Changing an antibody against a MazF family protein

The target, a bacterial MazF family transcriptional regulator or one domain of it: MGTPAAGSVVLVPFPFSDLSQSKRRPAVVLAEAGRGDWILCQITSKAYADSRAVLLTDDDFECGSLRIESHARPAKLFTAHEGLFISEPGVLTAASLKRIRDTVVTVIQGKP

The starting antibody Fv, with its heavy-chain and light-chain variable domains: VH: QVQLQQSGPELVKPGASVKISCKASGYTFTFHFMSWVKQRPGEGPEWIGRINPSSQKTSSTGKFKDKATLTADKSSNTAYIHLSSLTSEDSAVYFCARANDNGVLAYWGQGTTLTVSS VL: DIQMTQSPASLSASVGEAVTITCRLSENFHKFLAWYQQKQGKSPQLLVYRASNLEEGVPSRFSGSGSGTQFSLKINSLQPEDFGTYYCQHNYKNKYTFGGGTKLEIK

The antibody sits mainly on a target loop running from Glu62 to Glu69. Close by are Asp58, in a helix, and a stretch from Ser87 to Val91 that passes from loop into strand. The heavy chain mostly covers the Arg67 end of the main loop and the light chain the Glu62 end. Residues are numbered sequentially along each chain, not by an antibody numbering scheme.

Every structure and every change in binding described here is a computed prediction, with nothing measured. Each step makes its substitutions in the best design so far and is compared with it.

Step 1. What comes of light-chain Phe32→Leu + Tyr92→Glu, in CDR-L1 and CDR-L3?

Prediction: The design ranks lower, and the starting antibody stays in place. The Phe32 ring lies across target Cys63, Gly64 and Glu88 through Val91, whereas leucine reaches only Cys63. Tyr92 rests against target Glu62, which the new glutamate only grazes. Lost packing and repulsion between acids are both plausible costs, but this step cannot separate them.

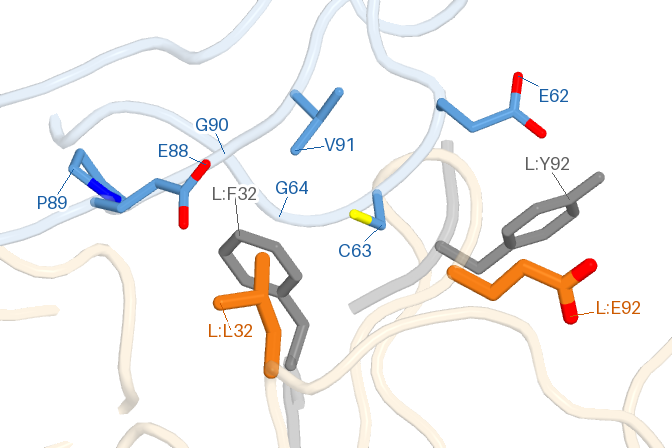
Light-chain Phe32→Leu + Tyr92→Glu near target Glu62 to Gly64 and Glu88 to Val91, with old side chains gray, new ones orange and target residues blue. Only one of the repeated predictions is pictured each time, with dashes for its possible hydrogen bonds; the text goes by what most predictions agree on, which may be fewer bonds.

Step 2. How does heavy-chain Gly103→Ala, in CDR-H3, fare?

Prediction: It ranks higher and is carried forward. Glycine makes a backbone hydrogen bond to target Ser65, while alanine instead nestles against target Gly64 and Pro89. Elsewhere, heavy-chain Asn102 loses its hydrogen bond to target Ser87, heavy-chain Asn52 gains one to target Glu69, and light-chain His30 and Tyr92 meet target Cys63. The added methyl group probably fills a small gap, and it may also steady the loop.

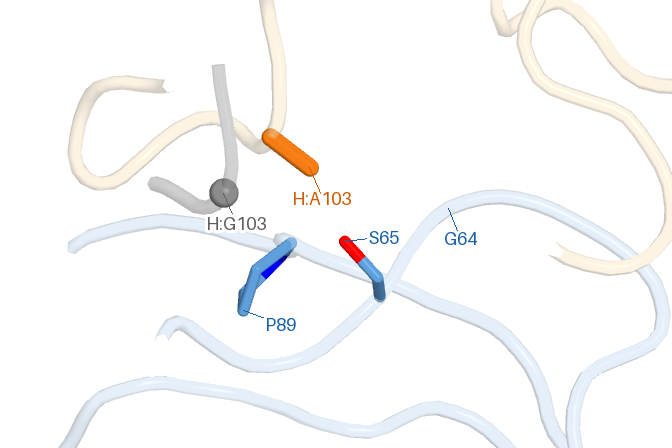
Heavy-chain Gly103→Ala with target Gly64, Ser65 and Pro89.

Step 3. What does light-chain Asn91→Leu do in CDR-L3?

Prediction: This design ranks worse and is dropped. Asn91 sits against target Gly64, and their backbones share a hydrogen bond. Leucine loses both interactions and touches target Cys63 instead, while heavy-chain Ala103 parts from target Gly64 and Pro89. Although the bond belongs to the backbone, a bulkier, nonpolar side chain seems to disturb the close fit that allows it.

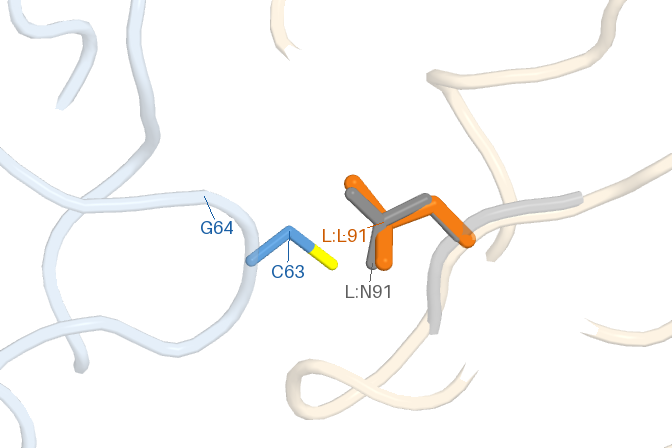
Light-chain Asn91→Leu with target Cys63 and Gly64, the old binder laid onto the new pose.

Step 4. What about heavy-chain Asp101→Thr, in CDR-H3?

Prediction: Threonine ranks lower, so aspartate stays. Both side chains lie against Leu11 on a target strand. The substitution removes a negative charge and adds a branch near the backbone, but the contacts do not explain the result.

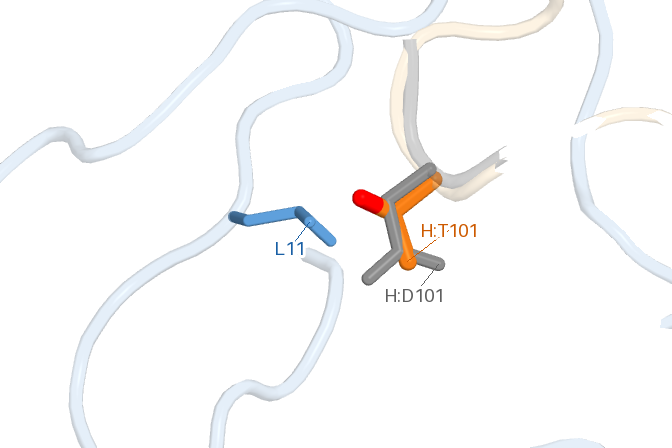
Heavy-chain Asp101→Thr with target Leu11.

Step 5. Where does light-chain Phe32→Glu, in CDR-L1, leave the design?

Prediction: It ranks far worse and is discarded. Phenylalanine bridges target Cys63 and Gly64 on one side and Glu88 through Val91 on the other. With glutamate, the complex cannot be modelled with confidence, so there are no new contacts to read. A charged group probably suits this largely nonpolar patch poorly, especially with target Glu88 at its edge.

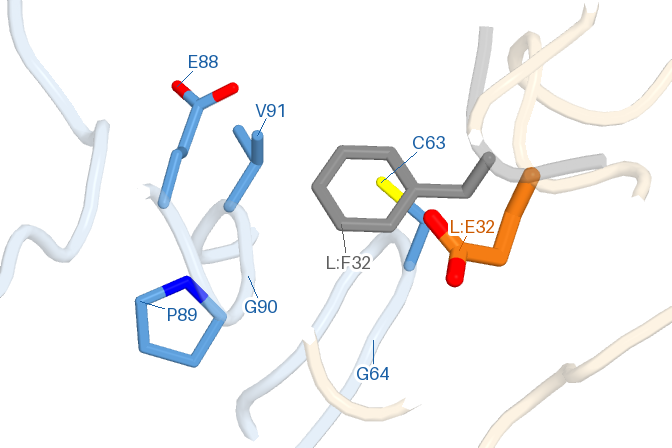
Light-chain Phe32→Glu with target Cys63, Gly64 and Glu88 to Val91.

Step 6. How does heavy-chain Ser55→His, in CDR-H2, compare?

Prediction: The design ranks lower and is not kept. Serine only brushes target Glu69, and the longer histidine reaches it with a hydrogen bond. The contacts therefore leave the decline unexplained. In general, a new hydrogen bond may do no more than replace one made with water.

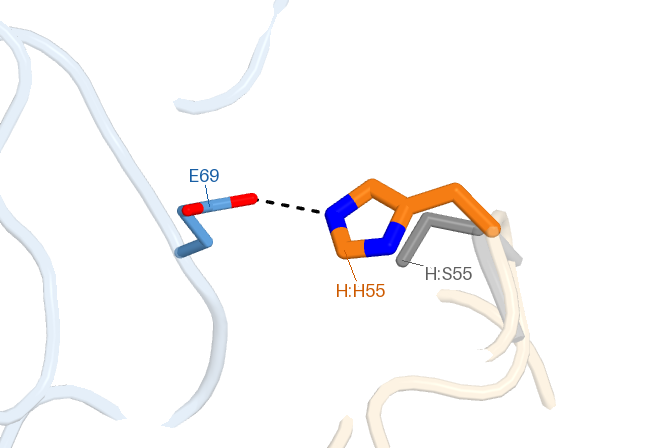
Heavy-chain Ser55→His with target Glu69.

Step 7. What follows from light-chain Phe29→Asp + Phe32→Leu, both in CDR-L1?

Prediction: The pair ranks worse, leaving the best design so far unchanged. Phe29 leans on target Cys63, which aspartate hardly reaches. Leu32 again holds Cys63 but gives up target Gly64 and Glu88 through Val91. Removing both rings thins the nonpolar cover here, a likely cost that cannot be assigned to either substitution alone.

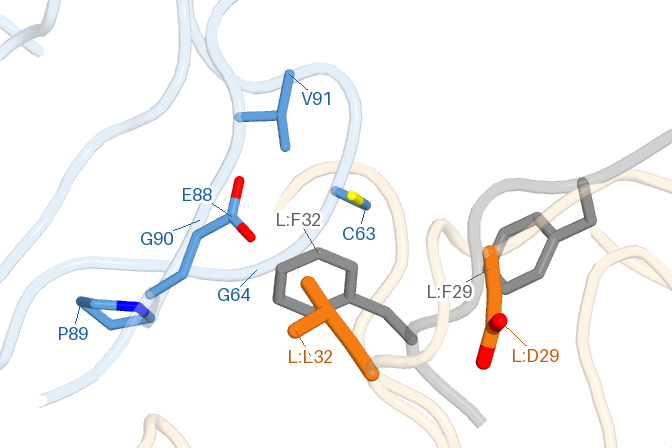
Light-chain Phe29→Asp + Phe32→Leu with target Cys63, Gly64 and Glu88 to Val91.

Step 8. What happens with heavy-chain Arg50→Tyr, in CDR-H2, + light-chain Lys31→Leu, in CDR-L1?

Prediction: This design ranks far lower and is set aside. Heavy-chain Arg50 forms a salt bridge with target Asp58, while light-chain Lys31 only skims target Gly2 and Glu88. Neither replacement keeps a steady contact, and the antibody shifts. Heavy-chain Phe33 leaves target Arg67 and Ile68, losing its backbone hydrogen bond, and moves to Asp58 and Ser65. Heavy-chain Asn102 picks up a hydrogen bond to the target Glu88 backbone. The broken salt bridge is the likelier cause, though both substitutions remove a positive charge from an acidic site.

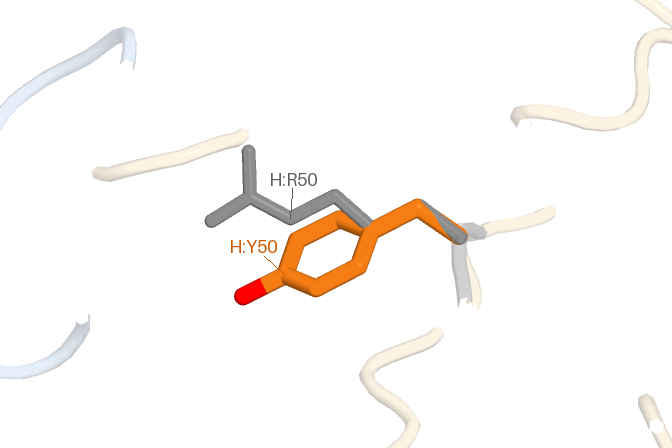
Heavy-chain Arg50→Tyr, the old binder laid onto the new pose, with no target residue near enough to be drawn.

Step 9. What is the effect of light-chain Tyr92→Asp, in CDR-L3?

Prediction: Aspartate ranks worse, and tyrosine is retained. By now Tyr92 lies against target Glu62 and Cys63 and hydrogen-bonds to Glu62. Aspartate makes only a glancing contact with Glu62, although light-chain Asn94 gains packing and a hydrogen bond with target Ser65. As with the glutamate in step 1, trading a ring for an acid beside another acid probably costs packing and adds repulsion.

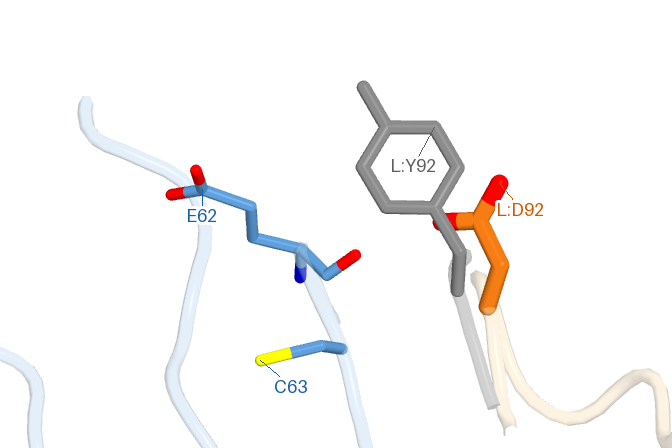
Light-chain Tyr92→Asp with target Glu62 and Cys63.

Step 10. How do heavy-chain Phe33→Pro + Asp101→Ser, in CDR-H1 and CDR-H3, turn out?

Prediction: Together they rank far worse and go no further. Phe33 lies along target Arg67, Ile68 and Glu69, with a hydrogen bond between its backbone and that of Arg67, and Asp101 touches target Leu11. The altered antibody has no reliably modelled placement. Proline lacks both the aromatic ring and a backbone NH, making it the stronger suspect, but replacing Asp101 was also unfavorable in step 4.

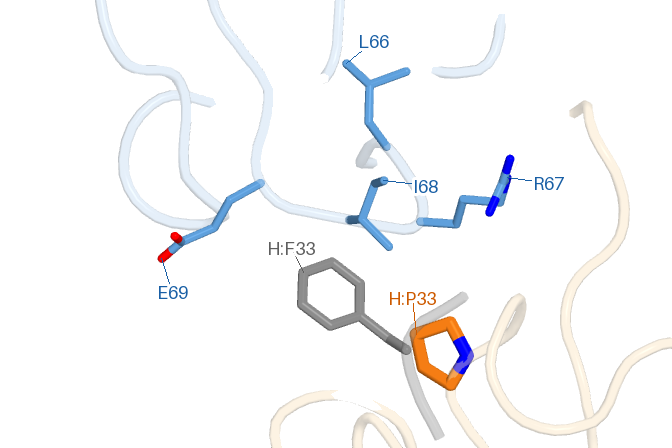
Heavy-chain Phe33→Pro with target Leu66, Arg67, Ile68 and Glu69.

Step 11. What comes of heavy-chain Phe31→Ser + Lys57→Arg, in CDR-H1 and CDR-H2?

Prediction: The design ranks better, and both substitutions are carried forward. Position 31 has only faint contact with target Arg67 and Ile68 before and after. Arginine keeps the lysine's salt bridge to target Glu69 and also lies against that residue. Heavy-chain Asp101 gains a salt bridge to target Arg67 and a backbone hydrogen bond to Ser87, while heavy-chain Ala103 loses touch with target Gly64. Better charge pairing may account for the gain, but neither substitution is tested alone.

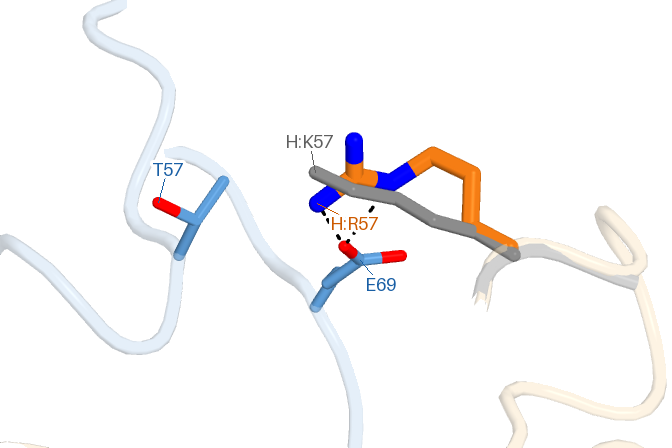
Heavy-chain Lys57→Arg with target Thr57 and Glu69.

Step 12. What do light-chain Phe29→Val + Asn94→Ala do, in CDR-L1 and CDR-L3?

Prediction: This pair ranks higher and becomes the best design so far. Valine has a weaker contact with target Cys63 than phenylalanine did, and alanine rests on target Asp58 as asparagine did. Light-chain Lys93 gains a salt bridge to target Glu62 as light-chain Tyr92 lets go of it, and light-chain Arg50 comes against target Glu88. The smaller side chains may let their neighbors settle differently, since their own contacts do not explain the improvement.

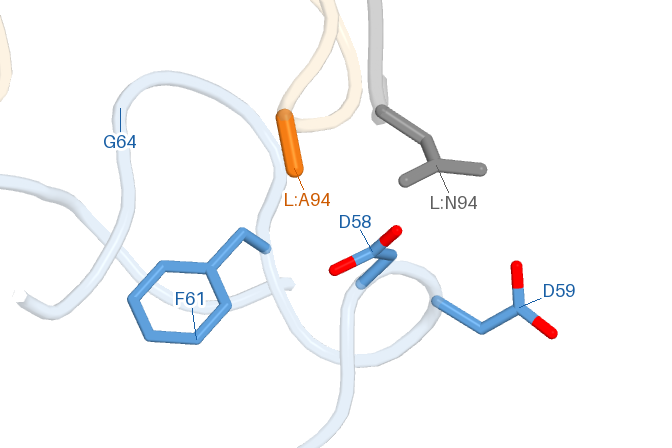
Light-chain Asn94→Ala with target Asp58, Asp59, Phe61 and Gly64.

Step 13. How does light-chain Phe32→Leu, in CDR-L1, fare on its own?

Prediction: It ranks about the same, and phenylalanine stays. Leucine now keeps target Cys63, Pro89 and Gly90, losing Glu88 and Val91. Other light-chain residues appear to compensate: Val29 meets target Cys63, His30 covers Val91, and Arg50 hydrogen-bonds to Ser87. Leucine is thus tolerated in this setting. The declines in steps 1 and 7 may reflect the accompanying acids, the earlier surroundings or both.

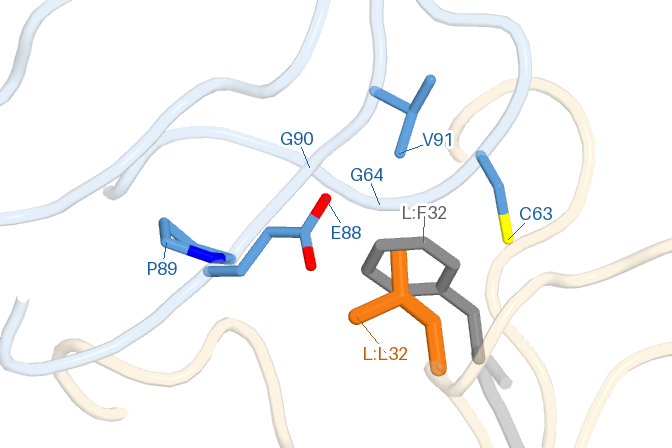
Light-chain Phe32→Leu with target Cys63, Gly64 and Glu88 to Val91.

Step 14. What about heavy-chain Phe33→Tyr + Arg57→Met, in CDR-H1 and CDR-H2?

Prediction: The ranking hardly moves, and neither substitution is adopted. Tyrosine preserves the backbone bond to target Arg67 and the packing along Arg67 to Glu69, and adds a hydrogen bond to the Glu69 backbone. Methionine gives up the salt bridge to target Glu69 and finds no lasting contact. A gain may cancel a loss, or both changes may matter little.

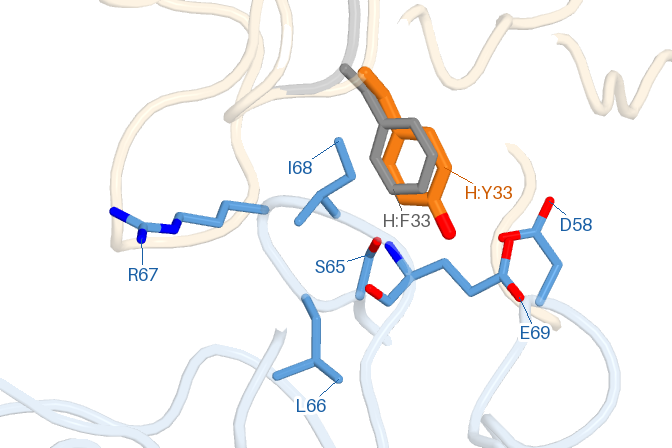
Heavy-chain Phe33→Tyr with target Asp58 and Ser65 to Glu69.

Step 15. What follows from light-chain His30→Leu + Asn53→Leu, in CDR-L1 and CDR-L2?

Prediction: The design ranks roughly level and is not taken up. His30 only grazes target Glu62 and Cys63, whereas leucine settles against Cys63 and Val91. Position 53 has no steady target contact either way. Light-chain Arg50 gains a salt bridge with target Glu88 and a hydrogen bond to its backbone, but heavy-chain Asp101 and Ala103 lose target Leu11 and Pro89, respectively. The light chain's gains may be offset by the heavy chain's losses.

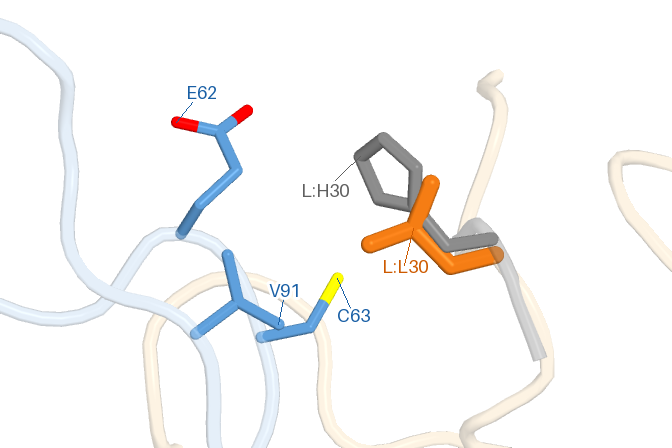
Light-chain His30→Leu with target Glu62, Cys63 and Val91.

The best design overall is the one from step 12. It carries heavy-chain Phe31→Ser + Lys57→Arg + Gly103→Ala and light-chain Phe29→Val + Asn94→Ala. It ranks far higher than the start in predicted binding, and its interface is modelled with confidence.

Its sequence: VH: QVQLQQSGPELVKPGASVKISCKASGYTFTSHFMSWVKQRPGEGPEWIGRINPSSQRTSSTGKFKDKATLTADKSSNTAYIHLSSLTSEDSAVYFCARANDNAVLAYWGQGTTLTVSS VL: DIQMTQSPASLSASVGEAVTITCRLSENVHKFLAWYQQKQGKSPQLLVYRASNLEEGVPSRFSGSGSGTQFSLKINSLQPEDFGTYYCQHNYKAKYTFGGGTKLEIK

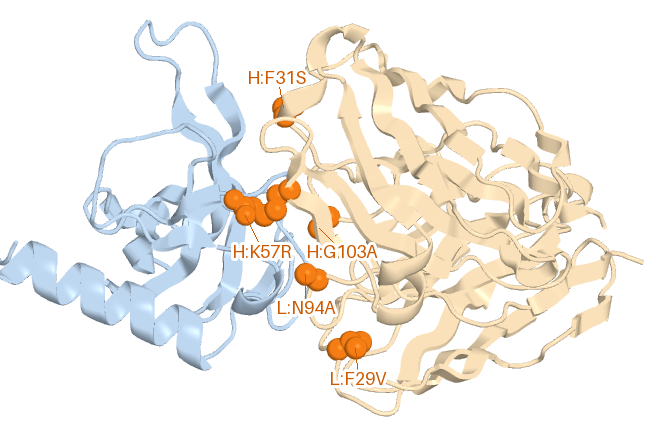
The whole final complex, with the target pale blue, the binder pale orange and the side chains that differ from the start as orange spheres.

For this target, the predictions favor a binder that grips the backbone of the main loop: heavy-chain Phe33 bonds to target Arg67, light-chain Asn91 to Gly64, and light-chain Lys93 to Glu62. They also favor nonpolar cover, with an aromatic ring at heavy-chain 33 along target Arg67 to Glu69, light-chain Tyr92 against Cys63, and phenylalanine at light-chain 32 over Cys63 and Pro89 to Val91. Leucine can stand in at that last position in the final design. A small alanine suits heavy-chain 103, beside target Pro89.

Around this core, the favored design matches the target's charges. Heavy-chain Arg50 pairs with target Asp58, light-chain Lys93 with Glu62, and heavy-chain Arg57 with Glu69, though the last may be replaceable. Heavy-chain Asp101 lies against target Leu11 and, in the final model, pairs with Arg24. Smaller residues at heavy-chain 31 and light-chain 29 and 94 belong to improved designs, with the credit shared within each pair of substitutions.

The predictions disfavor acids at light-chain 32 and 92, leucine at light-chain 91, histidine at heavy-chain 55 and threonine at heavy-chain 101. On evidence from paired substitutions only, they also argue against proline at heavy-chain 33, aspartate at light-chain 29 and the loss of heavy-chain Arg50.